Editing a nanobody against a bacterial peptidase domain

The starting design was a 122-residue nanobody set against a Peptidase S24/S26A/S26B/S26C domain-containing protein from a Halobacteriovoraceae bacterium. The structures and outcomes described here are all computed predictions, with no binding measurements behind them.

Target sequence: MKITKEEFNKIKSNFKKPRQVKILTGSMDPFIKAGDRVTIRPFNSEDLKEFDTIVFWQDDKLICHFLYKKEVRSDSLVYHTKGLNSKELDSPVNEEQILGVVTAPTLPSWKKFLMRFIF

Starting nanobody: QVQLQESGGGLVQAGGSLRLSCAVSGSSVSLFDVDWYRQAPGKQRELVASLSVLGGTKYADSVKGRFTITRDNAKNTVYLQMNSLKPEDTAVYYCHADDVFNPNPDEPYNYWGQGTQVTVSS

In silico complex, binder last:
Amino acid sequence: MKITKEEFNKIKSNFKKPRQVKILTGSMDPFIKAGDRVTIRPFNSEDLKEFDTIVFWQDDKLICHFLYKKEVRSDSLVYHTKGLNSKELDSPVNEEQILGVVTAPTLPSWKKFLMRFIF
Amino acid sequence: QVQLQESGGGLVQAGGSLRLSCAVSGSSVSLFDVDWYRQAPGKQRELVASLSVLGGTKYADSVKGRFTITRDNAKNTVYLQMNSLKPEDTAVYYCHADDVFNPNPDEPYNYWGQGTQVTVSS
């Protein structure tokens, strides 16, 4: 399902408060299963932590994956994301591509710590 | 004001096809999770197909492989293509949309169409 950059910018500008959205893909299974509703909140250029789950626009679609790591490039941050069931990292994500952050469900901090050594 | 208008229902012979339309006015269809439900007389309303703003679709087991949900952003419309129709598909079909990114807290977060009748004769 294709979302143009212009459509994404309109979605982002309209997204003001936490909302539930359906996840109908399996890239985050079993953490987020196809058919689950997740709560996402707008992203406001805050400090994100490793293994936060974010929703971002890339390749004409919205994607819901883990934040794997952050990289400082010149004066900006680049975000590296990965699906739970993906072998490779997604293409790098810039801040303006980030729509929001999943606030339910979440991983507990101990599990996020373990993910750094396993994932 | 957001409104959903279904169309494309009618009478069709078993094995036939119909395409239902859900035209959205008052907002962009790209802001919604959209579902098709159906209700046969004397039965509970059941989910038929779902389409998420995050991409992806889901179908009831009874319609998998026969029904396809799609979105046309240029026409601001969601479709349900129904193939290989059976008498048990006879129902009123409803379009339902959740406004995932609604900026106005005083408006409804979800909307229903009025429904369109599908009748499949044996």

Numbering runs sequentially along each chain, without an antibody scheme. The nanobody's CDR1 reached a target helix at Ile11 and a strand at Lys22, which formed a salt bridge with binder Asp35. CDR2 lay across target Val21, Leu24 and Leu62, while framework residues met the target's N-terminal stretch. From CDR3, Phe101 nestled among target Ile11, Phe15, Ile40 and Leu99.

Round 1 tried S30Y+S50T+L51M. Binder Ser30 had grazed target Ile11, Ser50 had brushed Lys22 and Leu24, and Leu51 had rested on Met1. The modelled interface improved greatly, and this became the current lead. Tyr30 spread over target Ile3, Glu7, Lys10 and Ile11, Thr50 hydrogen-bonded to Lys22, and Met51 stayed on Met1. The aromatic ring plausibly covered helix surface that serine was too small to reach, though the edits share the credit.

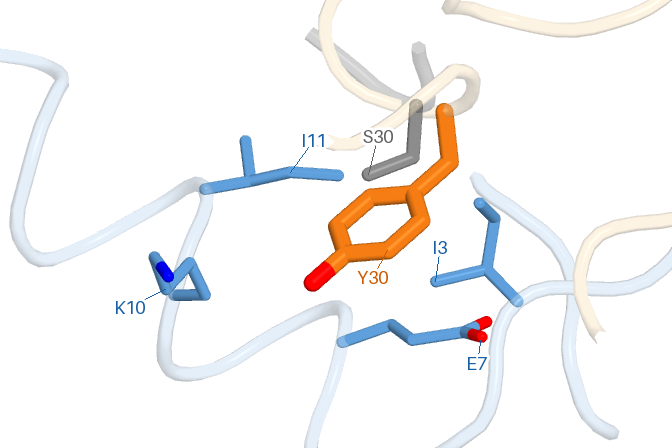
S30Y beside target Ile3, Glu7, Lys10 and Ile11, with the old side chain gray, the new one orange and target residues blue. The close-ups each come from a single predicted structure, whose polar contacts are dashed; the description keeps to bonds found in a majority of the models.

Round 2 made Y30R+L31Y+N104S, replacing that tyrosine, a leucine against target Ile11 and an asparagine skimming target Arg19. The variant ranked far worse. Arg30 formed a salt bridge with target Glu7 but gave up the ring's other contacts, while Tyr31 and Ser104 kept their predecessors' partners. Framework hydrogen bonds to target Lys2 and Glu7 also vanished. A charge pair apparently could not make up for these losses.

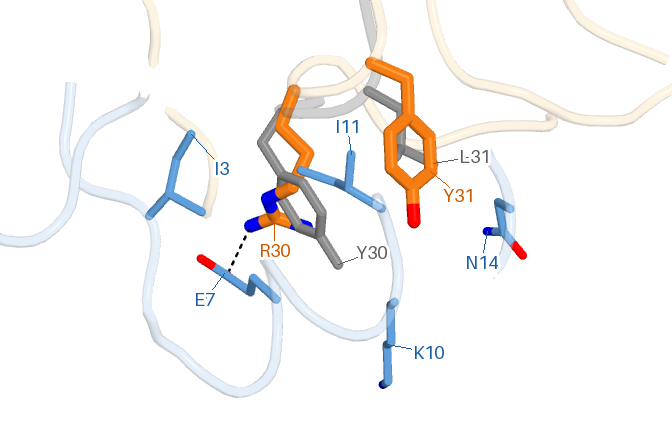
Y30R and L31Y with target Ile3, Glu7, Lys10, Ile11 and Asn14.

In round 3, Y30S+L31F+S52P changed the same CDR1 pair plus Ser52, which hydrogen-bonded to the backbone of target Lys22. The predicted effect was strongly negative, and the nanobody could not be placed reliably. Proline cannot donate a hydrogen bond and serine covers little surface, so either may have contributed.

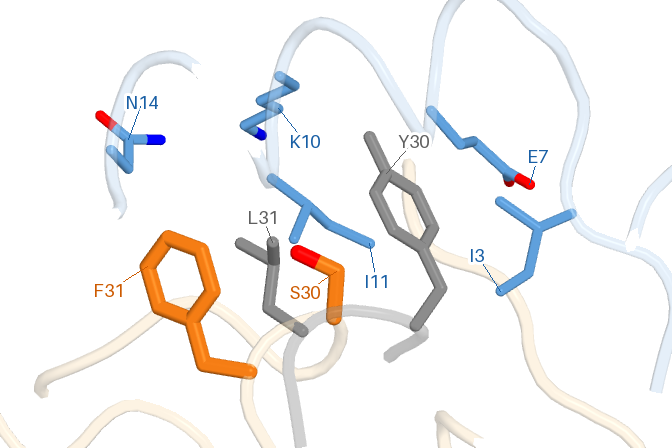
Y30S and L31F near target Ile3, Glu7, Lys10, Ile11 and Asn14.

Round 4 combined Y30P+G55T+F101P. Besides Tyr30, it altered Gly55, at the edge of target Leu24, and Phe101, which lay against target Ile11, Phe15 and Leu99. The modelled interface deteriorated sharply, leaving no dependable pose. Trading both aromatic rings for prolines probably removed too much hydrophobic contact.

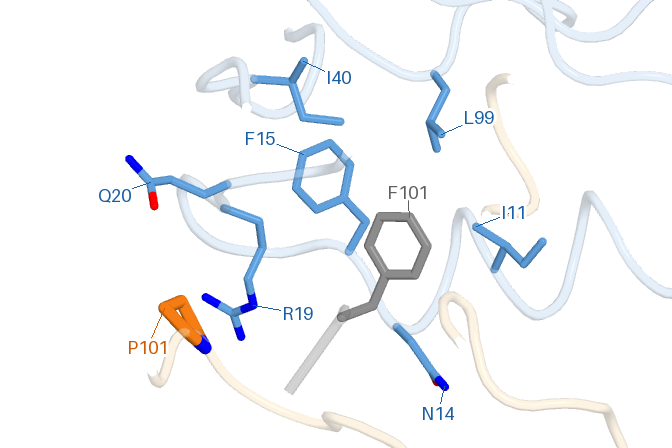
F101P laid onto the earlier design's pose, among target Ile11, Phe15, Ile40 and Leu99.

Y30S+S52P+P105V followed in round 5, changing Tyr30 on the target helix, Ser52 at target Lys22 and Leu24, and Pro105 against target Lys17. It ranked much worse. Val105 kept its contact, but Ser30 only grazed target Glu7 and Ile11, and Pro52 sat in place without the hydrogen bond. Those losses offer a likely explanation.

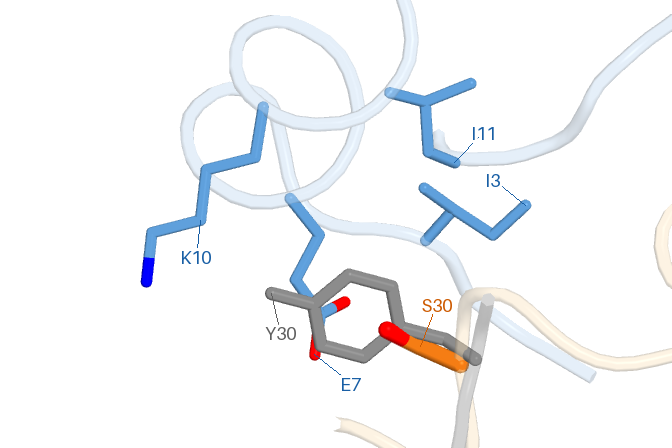
Y30S with target Ile3, Glu7, Lys10 and Ile11.

Round 6 brought Y30H+L54I+G56H. Tyr30 covered the target helix, Leu54 touched target Val21 and Leu62, and Gly56 lay just within reach of Leu24 and Thr25. The modelled interaction got far weaker. With the pose uncertain, no contacts could explain it, though histidine may have crowded the space around the glycine.

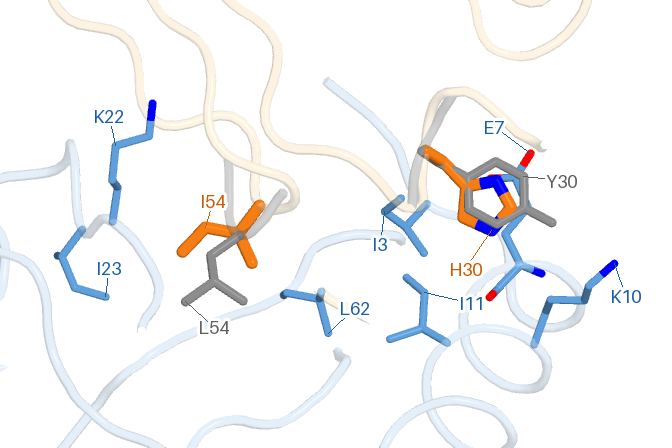
Y30H and L54I laid onto the earlier design's pose, near target Glu7, Ile11, Ile23 and Leu62.

Round 7 was Y30S+N104D+E107S. Unlike Tyr30, the other residues did little: Asn104 skimmed target Arg19, and Glu107 had no lasting partner. The predicted effect was heavily negative. Ser30 retained only target Glu7, and neither new CDR3 residue engaged the target. This points to the missing tyrosine, although effects on the CDR3 loop cannot be excluded.

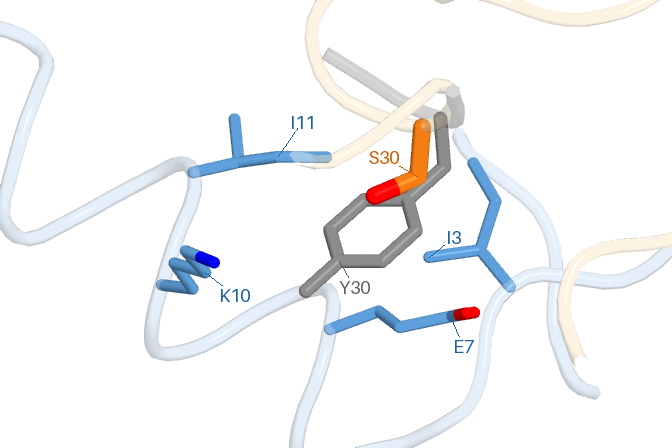
Y30S facing target Ile3, Glu7, Lys10 and Ile11.

For round 8, L31M+D33Y+N104K replaced binder residues beside target Ile11, Lys22 and Arg19, respectively. The design ranked far worse and had no trustworthy placement. Removing an acid near Lys22 and adding a positive charge near Arg19 may both have suited this basic surface poorly.

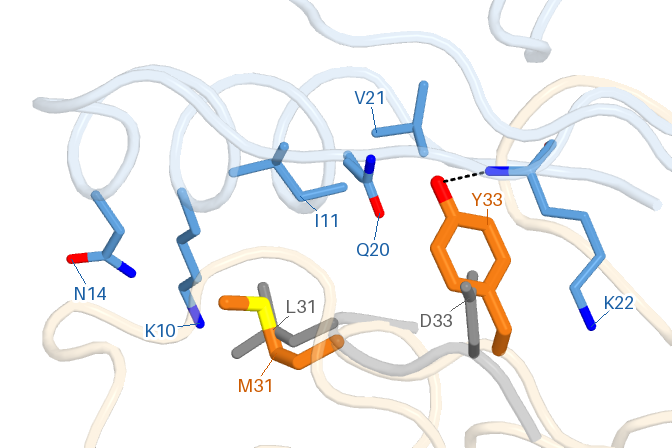
D33Y and L31M near target Ile11, Asn14, Val21 and Lys22.

Round 9 introduced T50E+K58M+F101W. Thr50 had hydrogen-bonded to target Lys22, Lys58 had lightly touched Leu24, Ala34 and Gly35, and Phe101 had met Ile11, Phe15 and Leu99. The modelled interaction got stronger, and all these edits were carried into the current lead. Glu50 formed a salt bridge with target Lys22, and Met58 settled against Leu24 and Ala34. Trp101 kept the old ring's partners, added target Arg19, Val21 and Ile40, and made a backbone hydrogen bond with Asn14. Better charge pairing and fuller hydrophobic contact could each have helped.

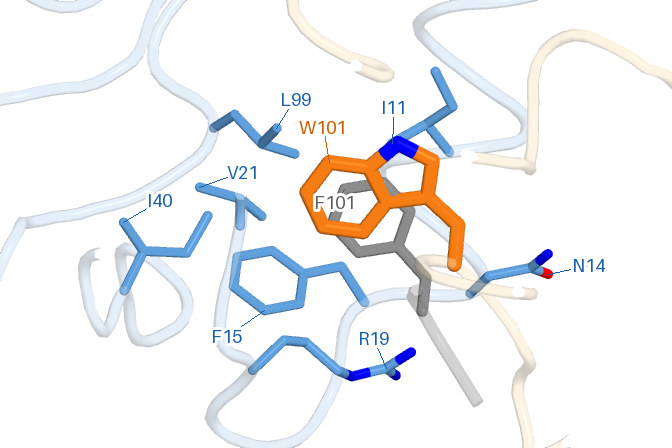
F101W among target Ile11, Asn14, Phe15, Arg19, Val21, Ile40 and Leu99.

In round 10, Y30D+L54F+T57V altered Tyr30 on the target helix, Leu54 on target Leu62, and Thr57, marginally touching target Met1 and Leu24. The modelled interface deteriorated badly. Val57 stayed peripheral, and Phe54 reached further, to target Val21, Ile23 and Val55. But Asp30 put a negative charge beside target Glu7, and binder Asn73 lost its hold on that glutamate. Repulsion and the missing tyrosine probably outweighed any gain from the phenylalanine.

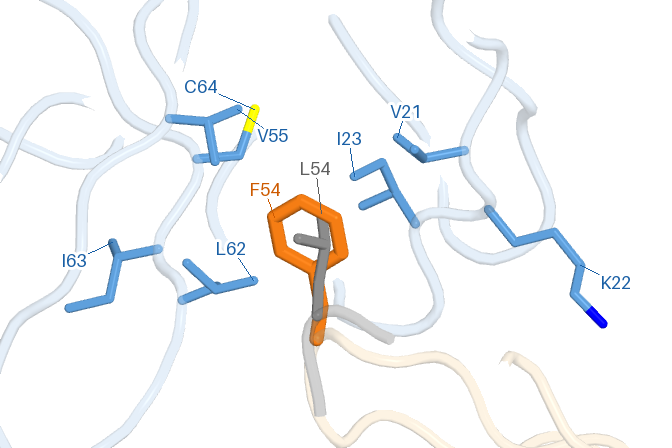
L54F with target Val21, Ile23, Val55 and Leu62.

Round 11 tested M51R+G55E+P105Y. Met51 rested on target Met1, Gly55 grazed it, and Pro105 lay against target Lys17 and Arg19. This combination ranked much worse. Arg51 stayed on Met1, Glu55 reached target Lys61, and Tyr105 hydrogen-bonded to the Lys17 backbone. Meanwhile, binder Tyr30, Glu50 and Trp101 each lost some contact, hinting that the edits disturbed the wider fit.

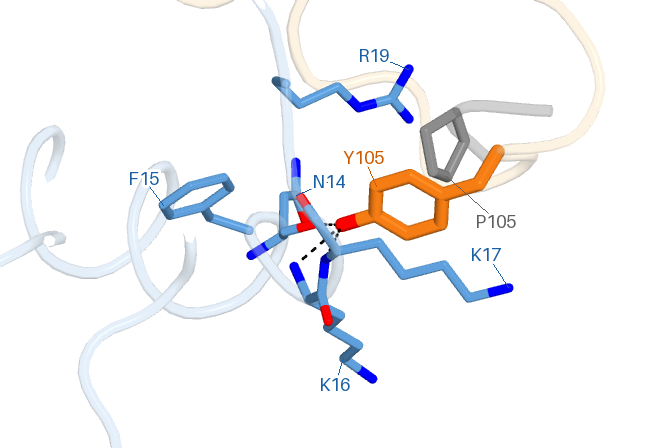
P105Y beside target Asn14, Lys17 and Arg19.

Round 12 edited CDR3 with D98L+N102Q+D106P. Asp98 had brushed target Arg37, Asn102 had a backbone hydrogen bond with Arg19, and Asp106 had a salt bridge with Lys17. The predicted effect was roughly neutral, so the current lead stayed. Leu98 and Pro106 found no stable partners, and Gln102 only skimmed target Asn14 and Arg19. The lost polar contacts may have been worth little, as is common where water competes for them.

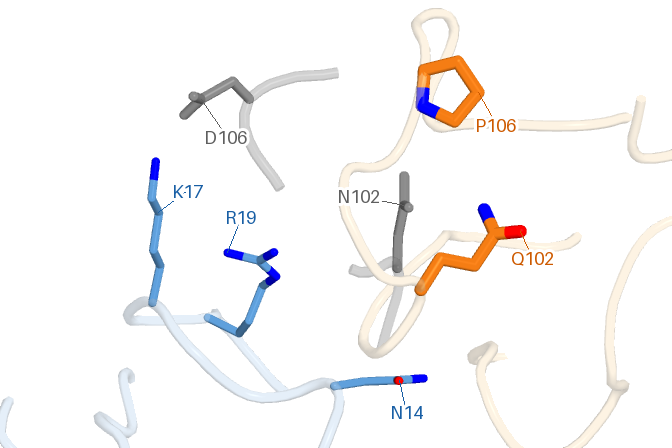
N102Q and D106P near target Asn14, Lys17 and Arg19.

Round 13 applied E50D+L54W+D98R to the binder's partners of target Lys22, Leu62 and Arg37, respectively. The modelled interaction became much weaker, with no convincing pose. A shorter acid, a very bulky ring and a positive charge near Arg37 were all possible causes.

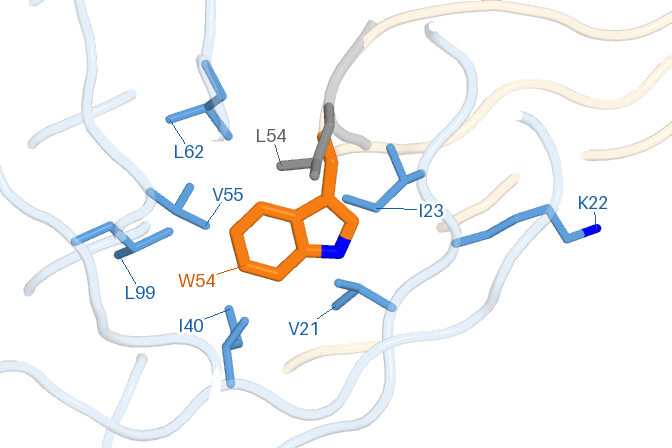
L54W among target Val21, Ile23, Val55 and Leu62.

In round 14, M51L+G55M+W101L changed Met51 and Gly55, both near target Met1, and Trp101 in its hydrophobic pocket. The predicted effect was strongly negative, and the placement became uncertain. Leucine may have underfilled the pocket, although Gly55 was replaced only in variants that fared poorly, so it was also a suspect.

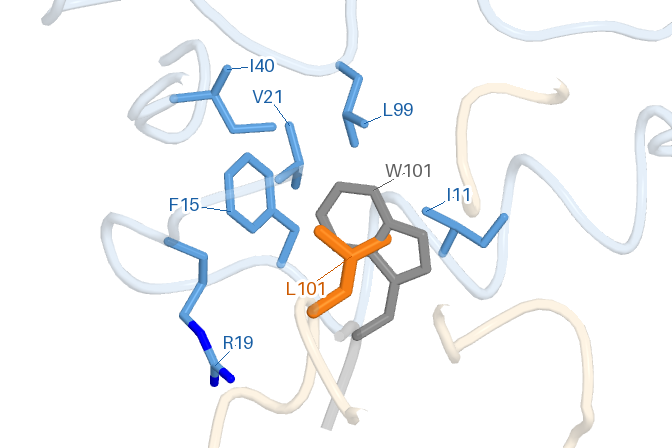
W101L with target Ile11, Phe15, Arg19, Val21, Ile40 and Leu99.

Round 15 used Y30G+S52N+L54I, replacing the binder residues on the target helix, the Lys22 backbone and Leu62. It ranked far worse, without a reliable pose. Glycine left no side chain to cover the helix, a plausible cause that could not be separated from the CDR2 edits.

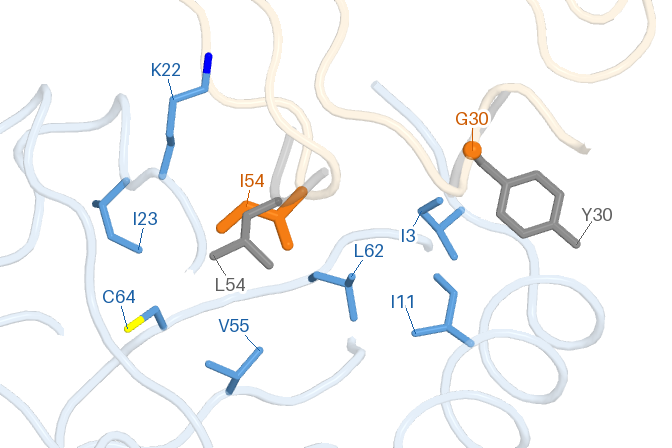
L54I and Y30G laid onto the earlier design's pose, near target Ile3, Ile11, Ile23 and Leu62.

The best design overall came from round 9 and carried S30Y+S50E+L51M+K58M+F101W relative to the start. It ranked far better than the starting nanobody, and its interface was predicted with confidence.

Final nanobody: QVQLQESGGGLVQAGGSLRLSCAVSGSSVYLFDVDWYRQAPGKQRELVAEMSVLGGTMYADSVKGRFTITRDNAKNTVYLQMNSLKPEDTAVYYCHADDVWNPNPDEPYNYWGQGTQVTVSS

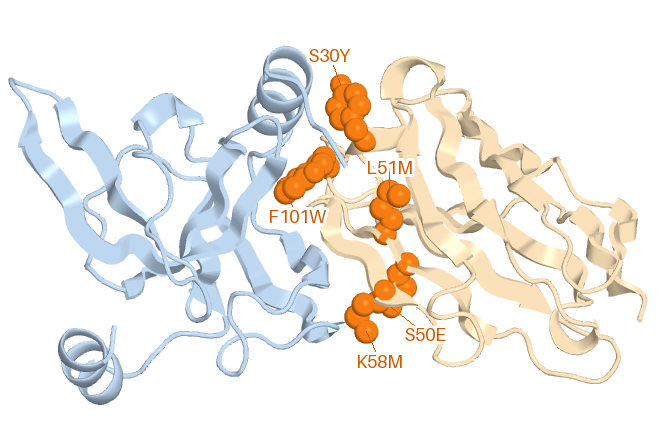
The whole final complex, with the target pale blue, the binder pale orange and side chains that differ from the start as orange spheres.

For this target, the predictions favor large aromatics at binder positions 30 and 101: tyrosine across target Ile3, Glu7, Lys10 and Ile11, and tryptophan in the pocket lined by Ile11, Phe15, Val21, Ile40 and Leu99. Around target Lys22, they favor acids at binder positions 33, 35 and 50, with Ser52 bonding to its backbone. Nonpolar binder residues Met51, Leu54 and Met58 suit target Met1, Leu62 and Leu24, while framework Arg71 and Asn73 hold the N-terminal stretch. Since edits always came in groups, these individual roles remain inferences.

Binder positions 98, 102 and 106 look more tolerant. The predictions argue against shrinking either aromatic, putting proline at 52, replacing Gly55, or placing like charges beside target Glu7 and Arg19.